Researcher: What is the target, and where does the binder sit?

Modeller: It is a coat protein from the Fiersviridae, a family of RNA phages. The site spans a stretch of strands and the neighbouring loops. All structures and binding effects here come from prediction rather than measurement.

Researcher: The target sequence is: MAAAADLTLKNNAAANVTFNVYSVEPDAVEWIESGATSILGTSRLRVNRKIPADKSNGVYRIGGRLTRPVVNGTTGALDGTLTANFEILRPAKISVAEVDELVARFKEAVGQAIIKSAAESGAIPT

The starting minibinder, of 82 residues, is: SPSSKDLENMLEKLLALMKRLSVENANTDDPAEIARIGAAVDKGHKKLQGVLKARGARSTKRSRELYDQVEALMISIMQKIN

Each mutant is built on the best design so far, the baseline. The first has G56→D and M74→T. The binder's loop residue G56 grazes target V21, and M74 in helix 3 rests on target I39. Is this an improvement or a regression?

Modeller: A large predicted regression, with no reliable bound pose. Lost loop flexibility or lost hydrophobic packing could be responsible.

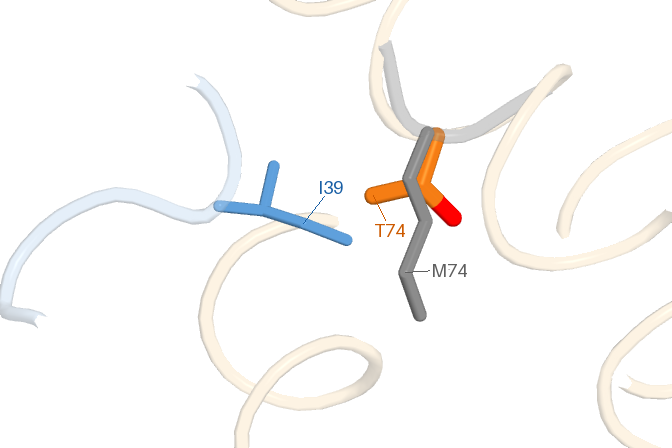
M74→T beside target I39, with the old side chain gray, the new one orange and the target blue. Dashes in these pictures mark polar contacts in a single prediction; the text goes by what most predictions agree on, which may be fewer bonds.

Researcher: Loop residue S59 hydrogen-bonds to target Y22's backbone, and Y67 in helix 3 lies against target Y22 and I32. Are S59→D and Y67→W likely to reinforce binding?

Modeller: No, they are predicted to undermine it severely. No convincing pose emerges; perhaps the added charge or larger ring fits poorly around Y22.

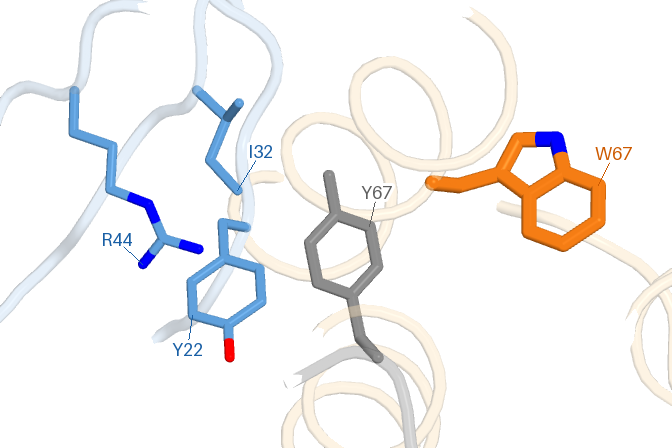
Y67→W, overlaid on the earlier design's pose, with target Y22, I32 and R44.

Researcher: R55 in helix 2 hydrogen-bonds to target Y22's backbone, and D68 in helix 3 also bonds to Y22. Is binding lower or higher after R55→M and D68→E?

Modeller: Higher, as modelled, and this becomes the baseline. Both new residues pack against Y22, while E68 keeps the hydrogen bond and adds a salt bridge to target R44. Binder Q49 and L52 also gain contact with target S34. Closer packing around the tyrosine may help, though neither swap is isolated.

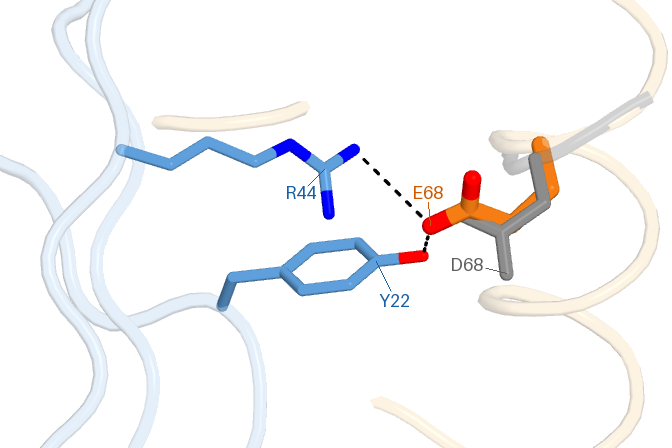
D68→E with target Y22 and R44.

Researcher: G56 skims target V21, and I75 in helix 3 touches target I39 and L40. Do G56→E and I75→V undermine what the baseline does well?

Modeller: Yes, predicted binding falls. E56 sits near target D6, probably repelling it, and the shorter V75 keeps only L40.

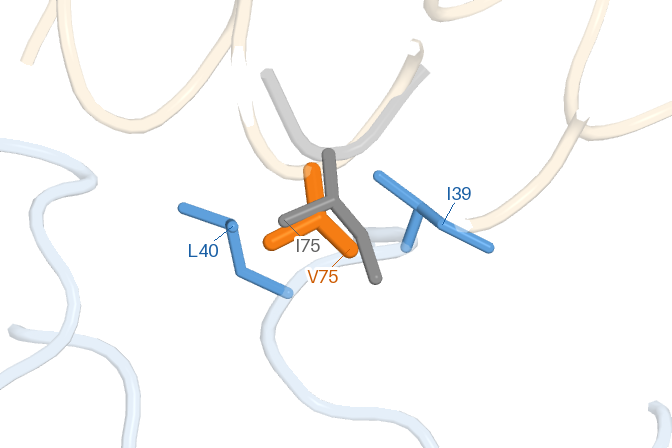
I75→V with target I39 and L40.

Researcher: L52 in helix 2 contacts target N20, Y22, I32 and S34, while E68 holds target Y22 and R44. Is L52→I with E68→D a step forward or back?

Modeller: A long step back in the predictions. D68 keeps both polar links, but I52 touches only Y22, and binder positions 55 and 68 stop packing there. Isoleucine's earlier branching may suit this surface poorly.

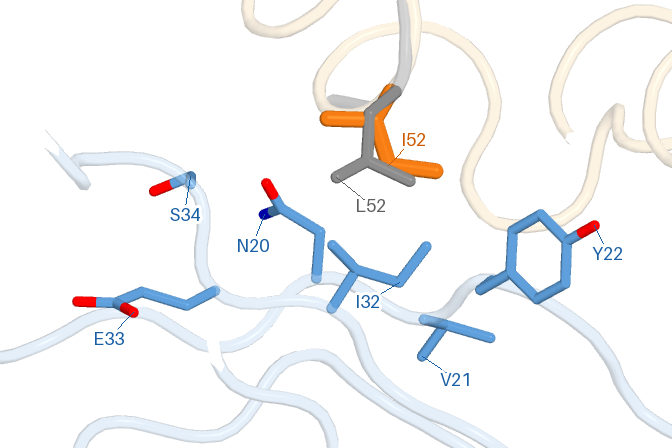
L52→I with target N20, Y22, I32 and S34.

Researcher: Would E68→Q and I75→L strengthen the interaction? E68 pairs with target R44 and Y22, and I75 with target I39 and L40.

Modeller: No, it is expected to weaken greatly. Q68 bonds to Y22 but, being neutral, forfeits the salt bridge, a plausible cost. L75 keeps both partners, yet binder L52, M55 and N82 each lose a contact.

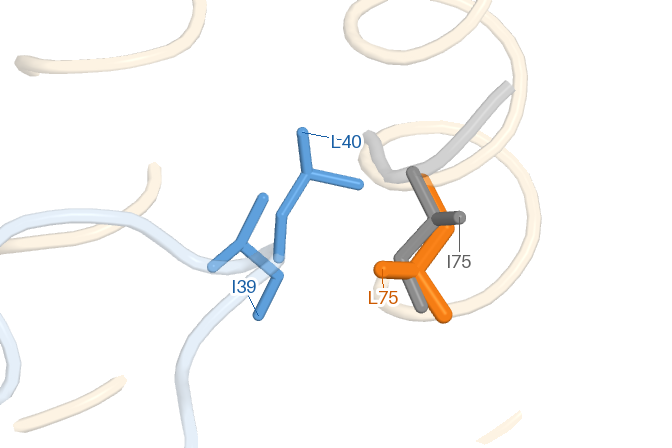
I75→L with target I39 and L40.

Researcher: At those same contacts, does binding fall or rise with E68→D and I75→D?

Modeller: Computed binding falls sharply, leaving no dependable pose. A carboxylate facing the target's nonpolar I39 and L40 is a likely liability.

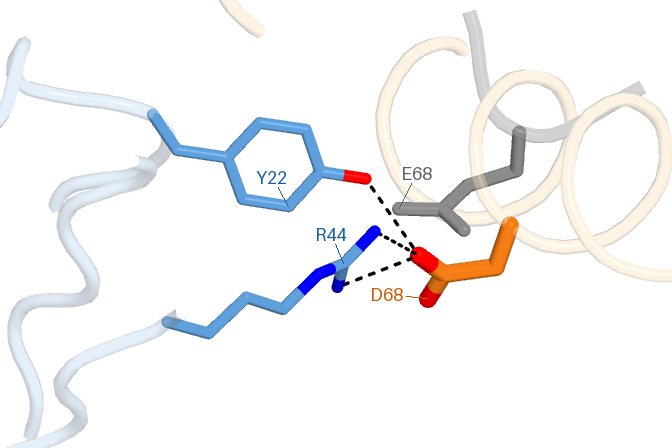
E68→D with target Y22 and R44.

Researcher: Q49 in helix 2 touches target S34 and bonds to the backbone there and at A36. Loop residue A57 has no steady partner. Do Q49→T and A57→I erode the baseline's binding?

Modeller: No, they are predicted to build on it, and both carry forward. T49 still touches S34 without those hydrogen bonds, binder L52 leaves S34, and I57 reaches target A4 and V24. That new hydrophobic patch may outweigh the losses.

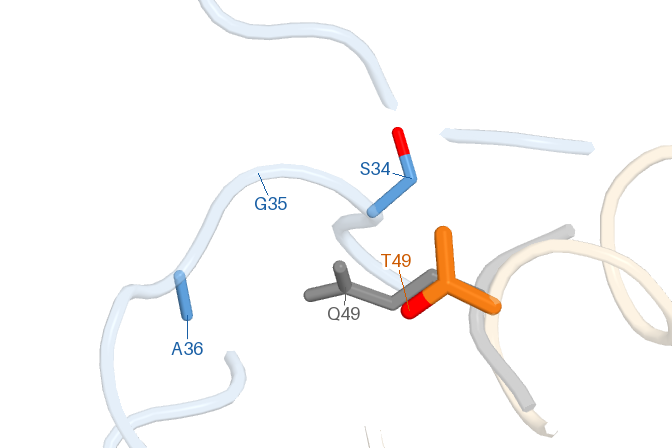
Q49→T with target S34, G35 and A36.

Researcher: H45 in helix 2 meets target S38 and I39, and L52 covers target N20, Y22 and I32. Is H45→L with L52→N an improvement or a regression?

Modeller: A large computed regression. L45 keeps its partners, but N52 retains only Y22. Binder K53 and M78 gain contacts while M55 and Q79 lose them. A small polar amide probably replaces leucine poorly.

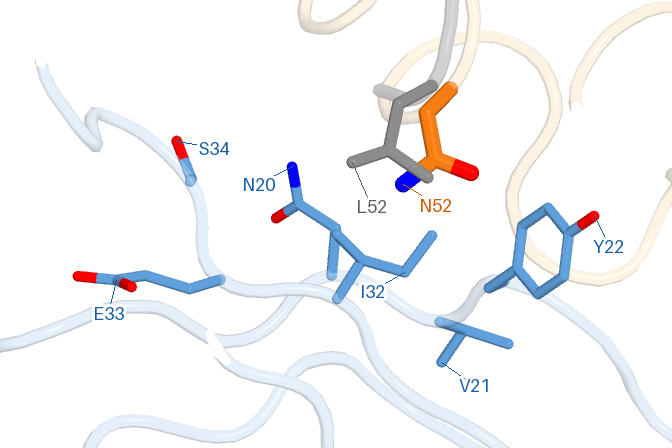
L52→N with target N20, Y22 and I32.

Researcher: E68 links target Y22 and R44, and M78 in helix 3 leans on target L40. Are E68→M and M78→A likely to reinforce binding?

Modeller: No, they are expected to undermine it badly, and the pose becomes uncertain. Removing both a charge and nonpolar bulk may loosen two parts of the interface.

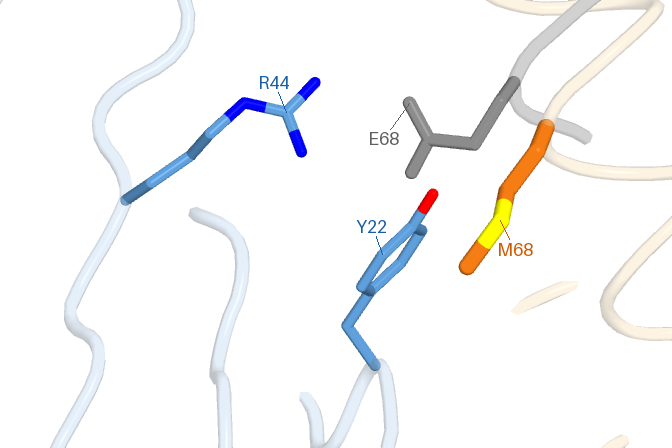
E68→M with target Y22 and R44.

Researcher: M55 and E68 both touch target Y22. Is binding lower or higher after M55→F and E68→D?

Modeller: Neither; predicted binding is essentially the same, so the baseline stays. F55 packs against Y22, and D68 keeps the hydrogen bond and the bridge to target R44. Aspartate seems workable here, although phenylalanine could be masking a cost.

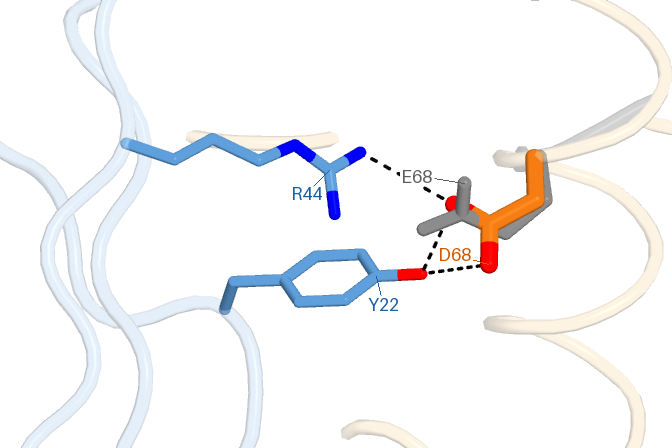
E68→D with target Y22 and R44.

Researcher: L52 covers target N20, Y22 and I32. R64 in helix 3 touches target Y22 and S23, with a backbone hydrogen bond to Y22. Do L52→D and R64→M undermine the baseline?

Modeller: Yes, heavily: the prediction gives no trustworthy pose. Burying a charge against Y22 and I32 is probably costly, though losing the arginine may contribute.

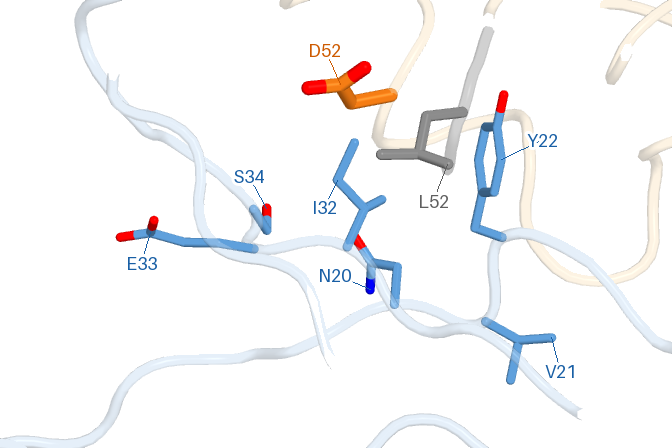
L52→D with target N20, Y22 and I32.

Researcher: With E68 on target Y22 and R44, and M78 on target L40, do E68→A and M78→R bring a gain or a loss?

Modeller: A large predicted loss. R78 contacts target I39 and L40, but A68 hardly reaches Y22, and binder I57 slips off target V24. The missing polar links at 68 are a likely cause.

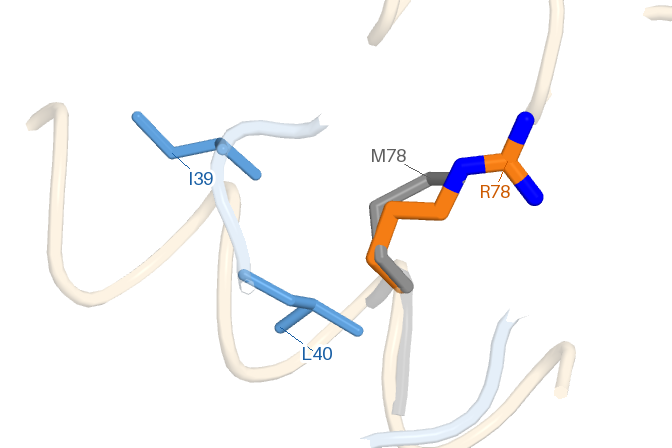
M78→R with target I39 and L40.

Researcher: E71 in helix 3 rests on target I39 and, like E68, pairs with target R44. Should E68→N and E71→P tighten binding?

Modeller: No, modelled binding is far weaker, with no settled pose. Both charges facing R44 disappear, and proline probably distorts the helix.

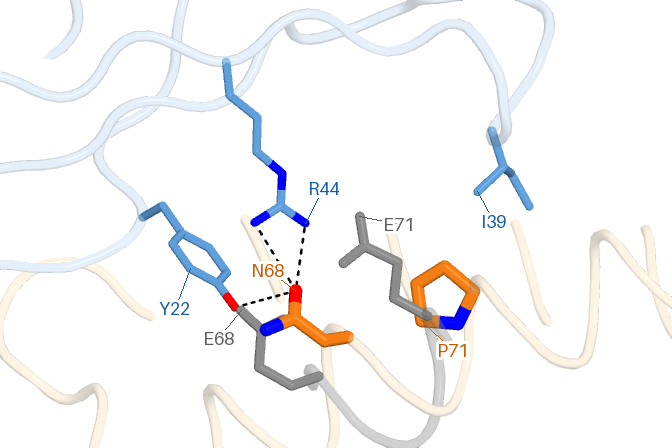
E68→N and E71→P with target Y22, I39 and R44.

Researcher: Neither E12 in helix 1 nor S63 in helix 3 steadily touches the target. Is binding lower or higher after E12→K and S63→Q?

Modeller: Higher by prediction, and both join the baseline. Neither new residue makes a steady contact, and binder Q79 eases off target L40, so the contacts don't explain the gain.

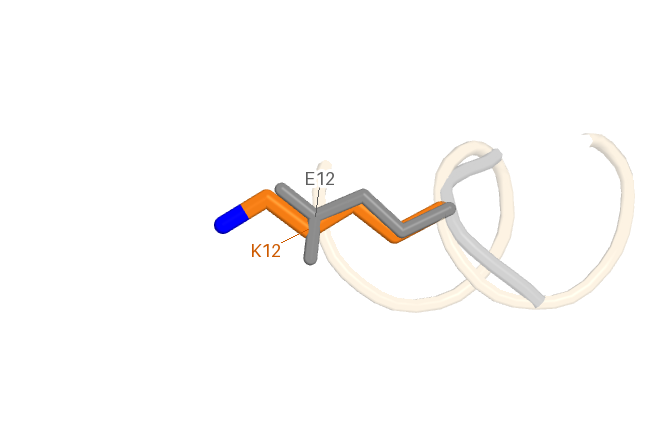
E12→K, with no target residue near enough to draw.

Researcher: E68 holds target Y22 and R44, while Q79 in helix 3 just brushes target L40 and L78. Do E68→D and Q79→E set the baseline back?

Modeller: Yes, computed binding drops. E79 packs against both neighbours, and D68 keeps its polar links but no longer packs against Y22. The shorter reach or the new charge may be responsible.

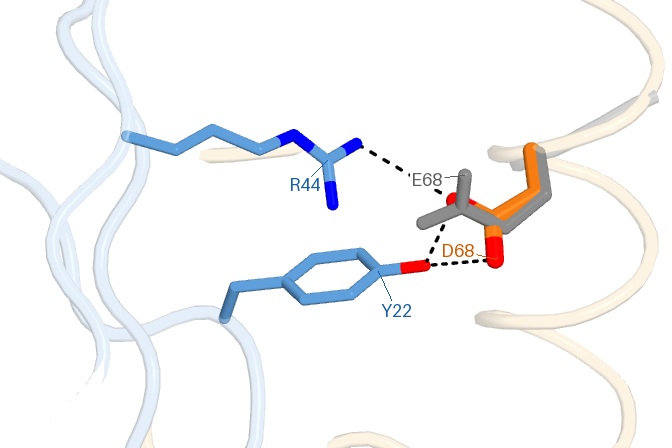
E68→D with target Y22 and R44.

Researcher: I75 now rests on target L40 alone, and E68 still engages target Y22 and R44. Is E68→Y with I75→V an improvement or a regression?

Modeller: A steep predicted regression. V75 touches target I39 and L40, but Y68 only grazes Y22 and cannot form a salt bridge, which probably matters more.

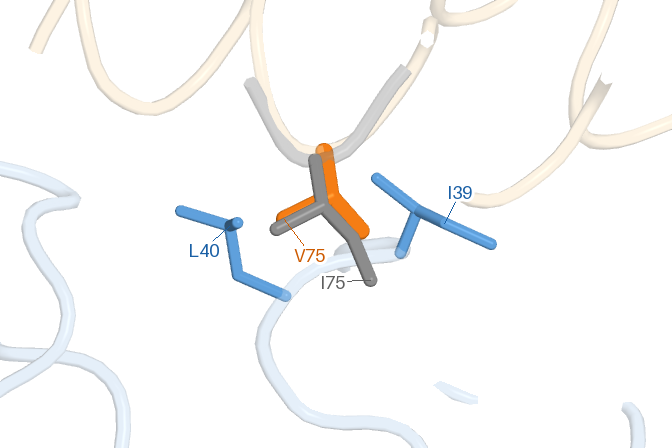
I75→V with target I39 and L40.

Researcher: L48 in helix 2 skims target I39, and I75 meets target L40. Are L48→M and I75→L likely to reinforce the interaction?

Modeller: No, they are expected to weaken it. M48 remains marginal and L75 touches both I39 and L40, so the contacts offer no clear reason.

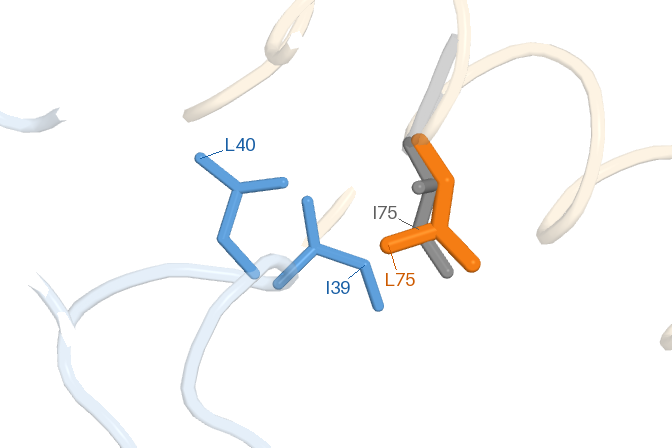
I75→L with target I39 and L40.

Researcher: L52 spans target N20, Y22 and I32, and I75 sits on target L40. Does binding fall or rise after L52→I and I75→V?

Modeller: It is predicted to fall greatly. V75 keeps L40 and binder Q79 gains it, but I52 again holds only Y22, and binder E68 stops packing there. Leucine's shape appears to matter as well as its greasiness.

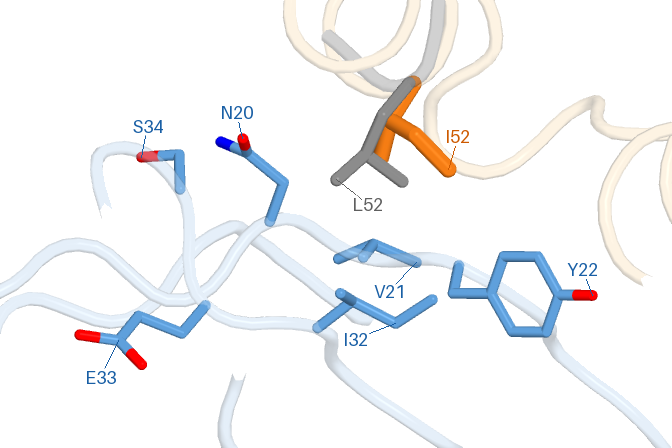
L52→I with target N20, Y22 and I32.

Researcher: Which design is best overall?

Modeller: The one carrying E12→K, Q49→T, R55→M, A57→I, S63→Q and D68→E. It has a confidently modelled interface and is predicted to bind far better than the start.

Its sequence is: SPSSKDLENMLKKLLALMKRLSVENANTDDPAEIARIGAAVDKGHKKLTGVLKAMGIRSTKRQRELYEQVEALMISIMQKIN

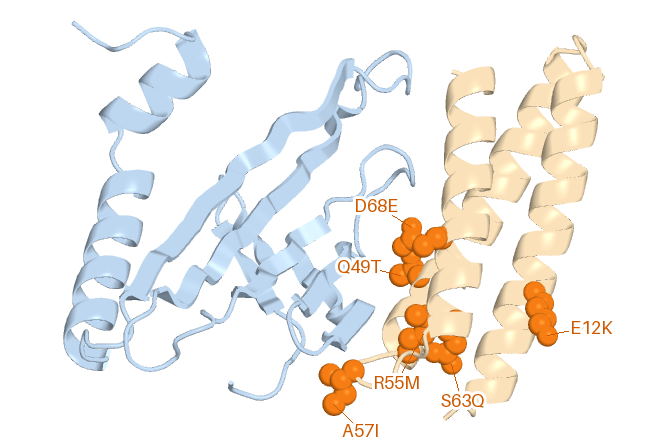
The final complex, target pale blue and binder pale orange, with side chains that differ from the start as orange spheres.

Researcher: What does this target want from a binder?

Modeller: The predictions favor surrounding target Y22 with binder L52, M55, R64, Y67 and E68, while S59 bonds to its backbone. They favor leucine at 52, a nonpolar side chain at 55, and acids at 68 and 71 facing target R44, with glutamate the safer choice at 68.

Hydrophobic contacts extend that core: binder I57 against target A4, V21 and V24, and binder M74, I75 and M78 against target I39 and L40. Binder H45, T49 and N82 add contacts with the target's loops.

Because the swaps come in pairs, individual effects remain inferences. Still, the predictions argue against polar or beta-branched residues at 52, losing the charge at 68, proline within helix 3, acids near target D6, and small or polar replacements facing target I39 and L40.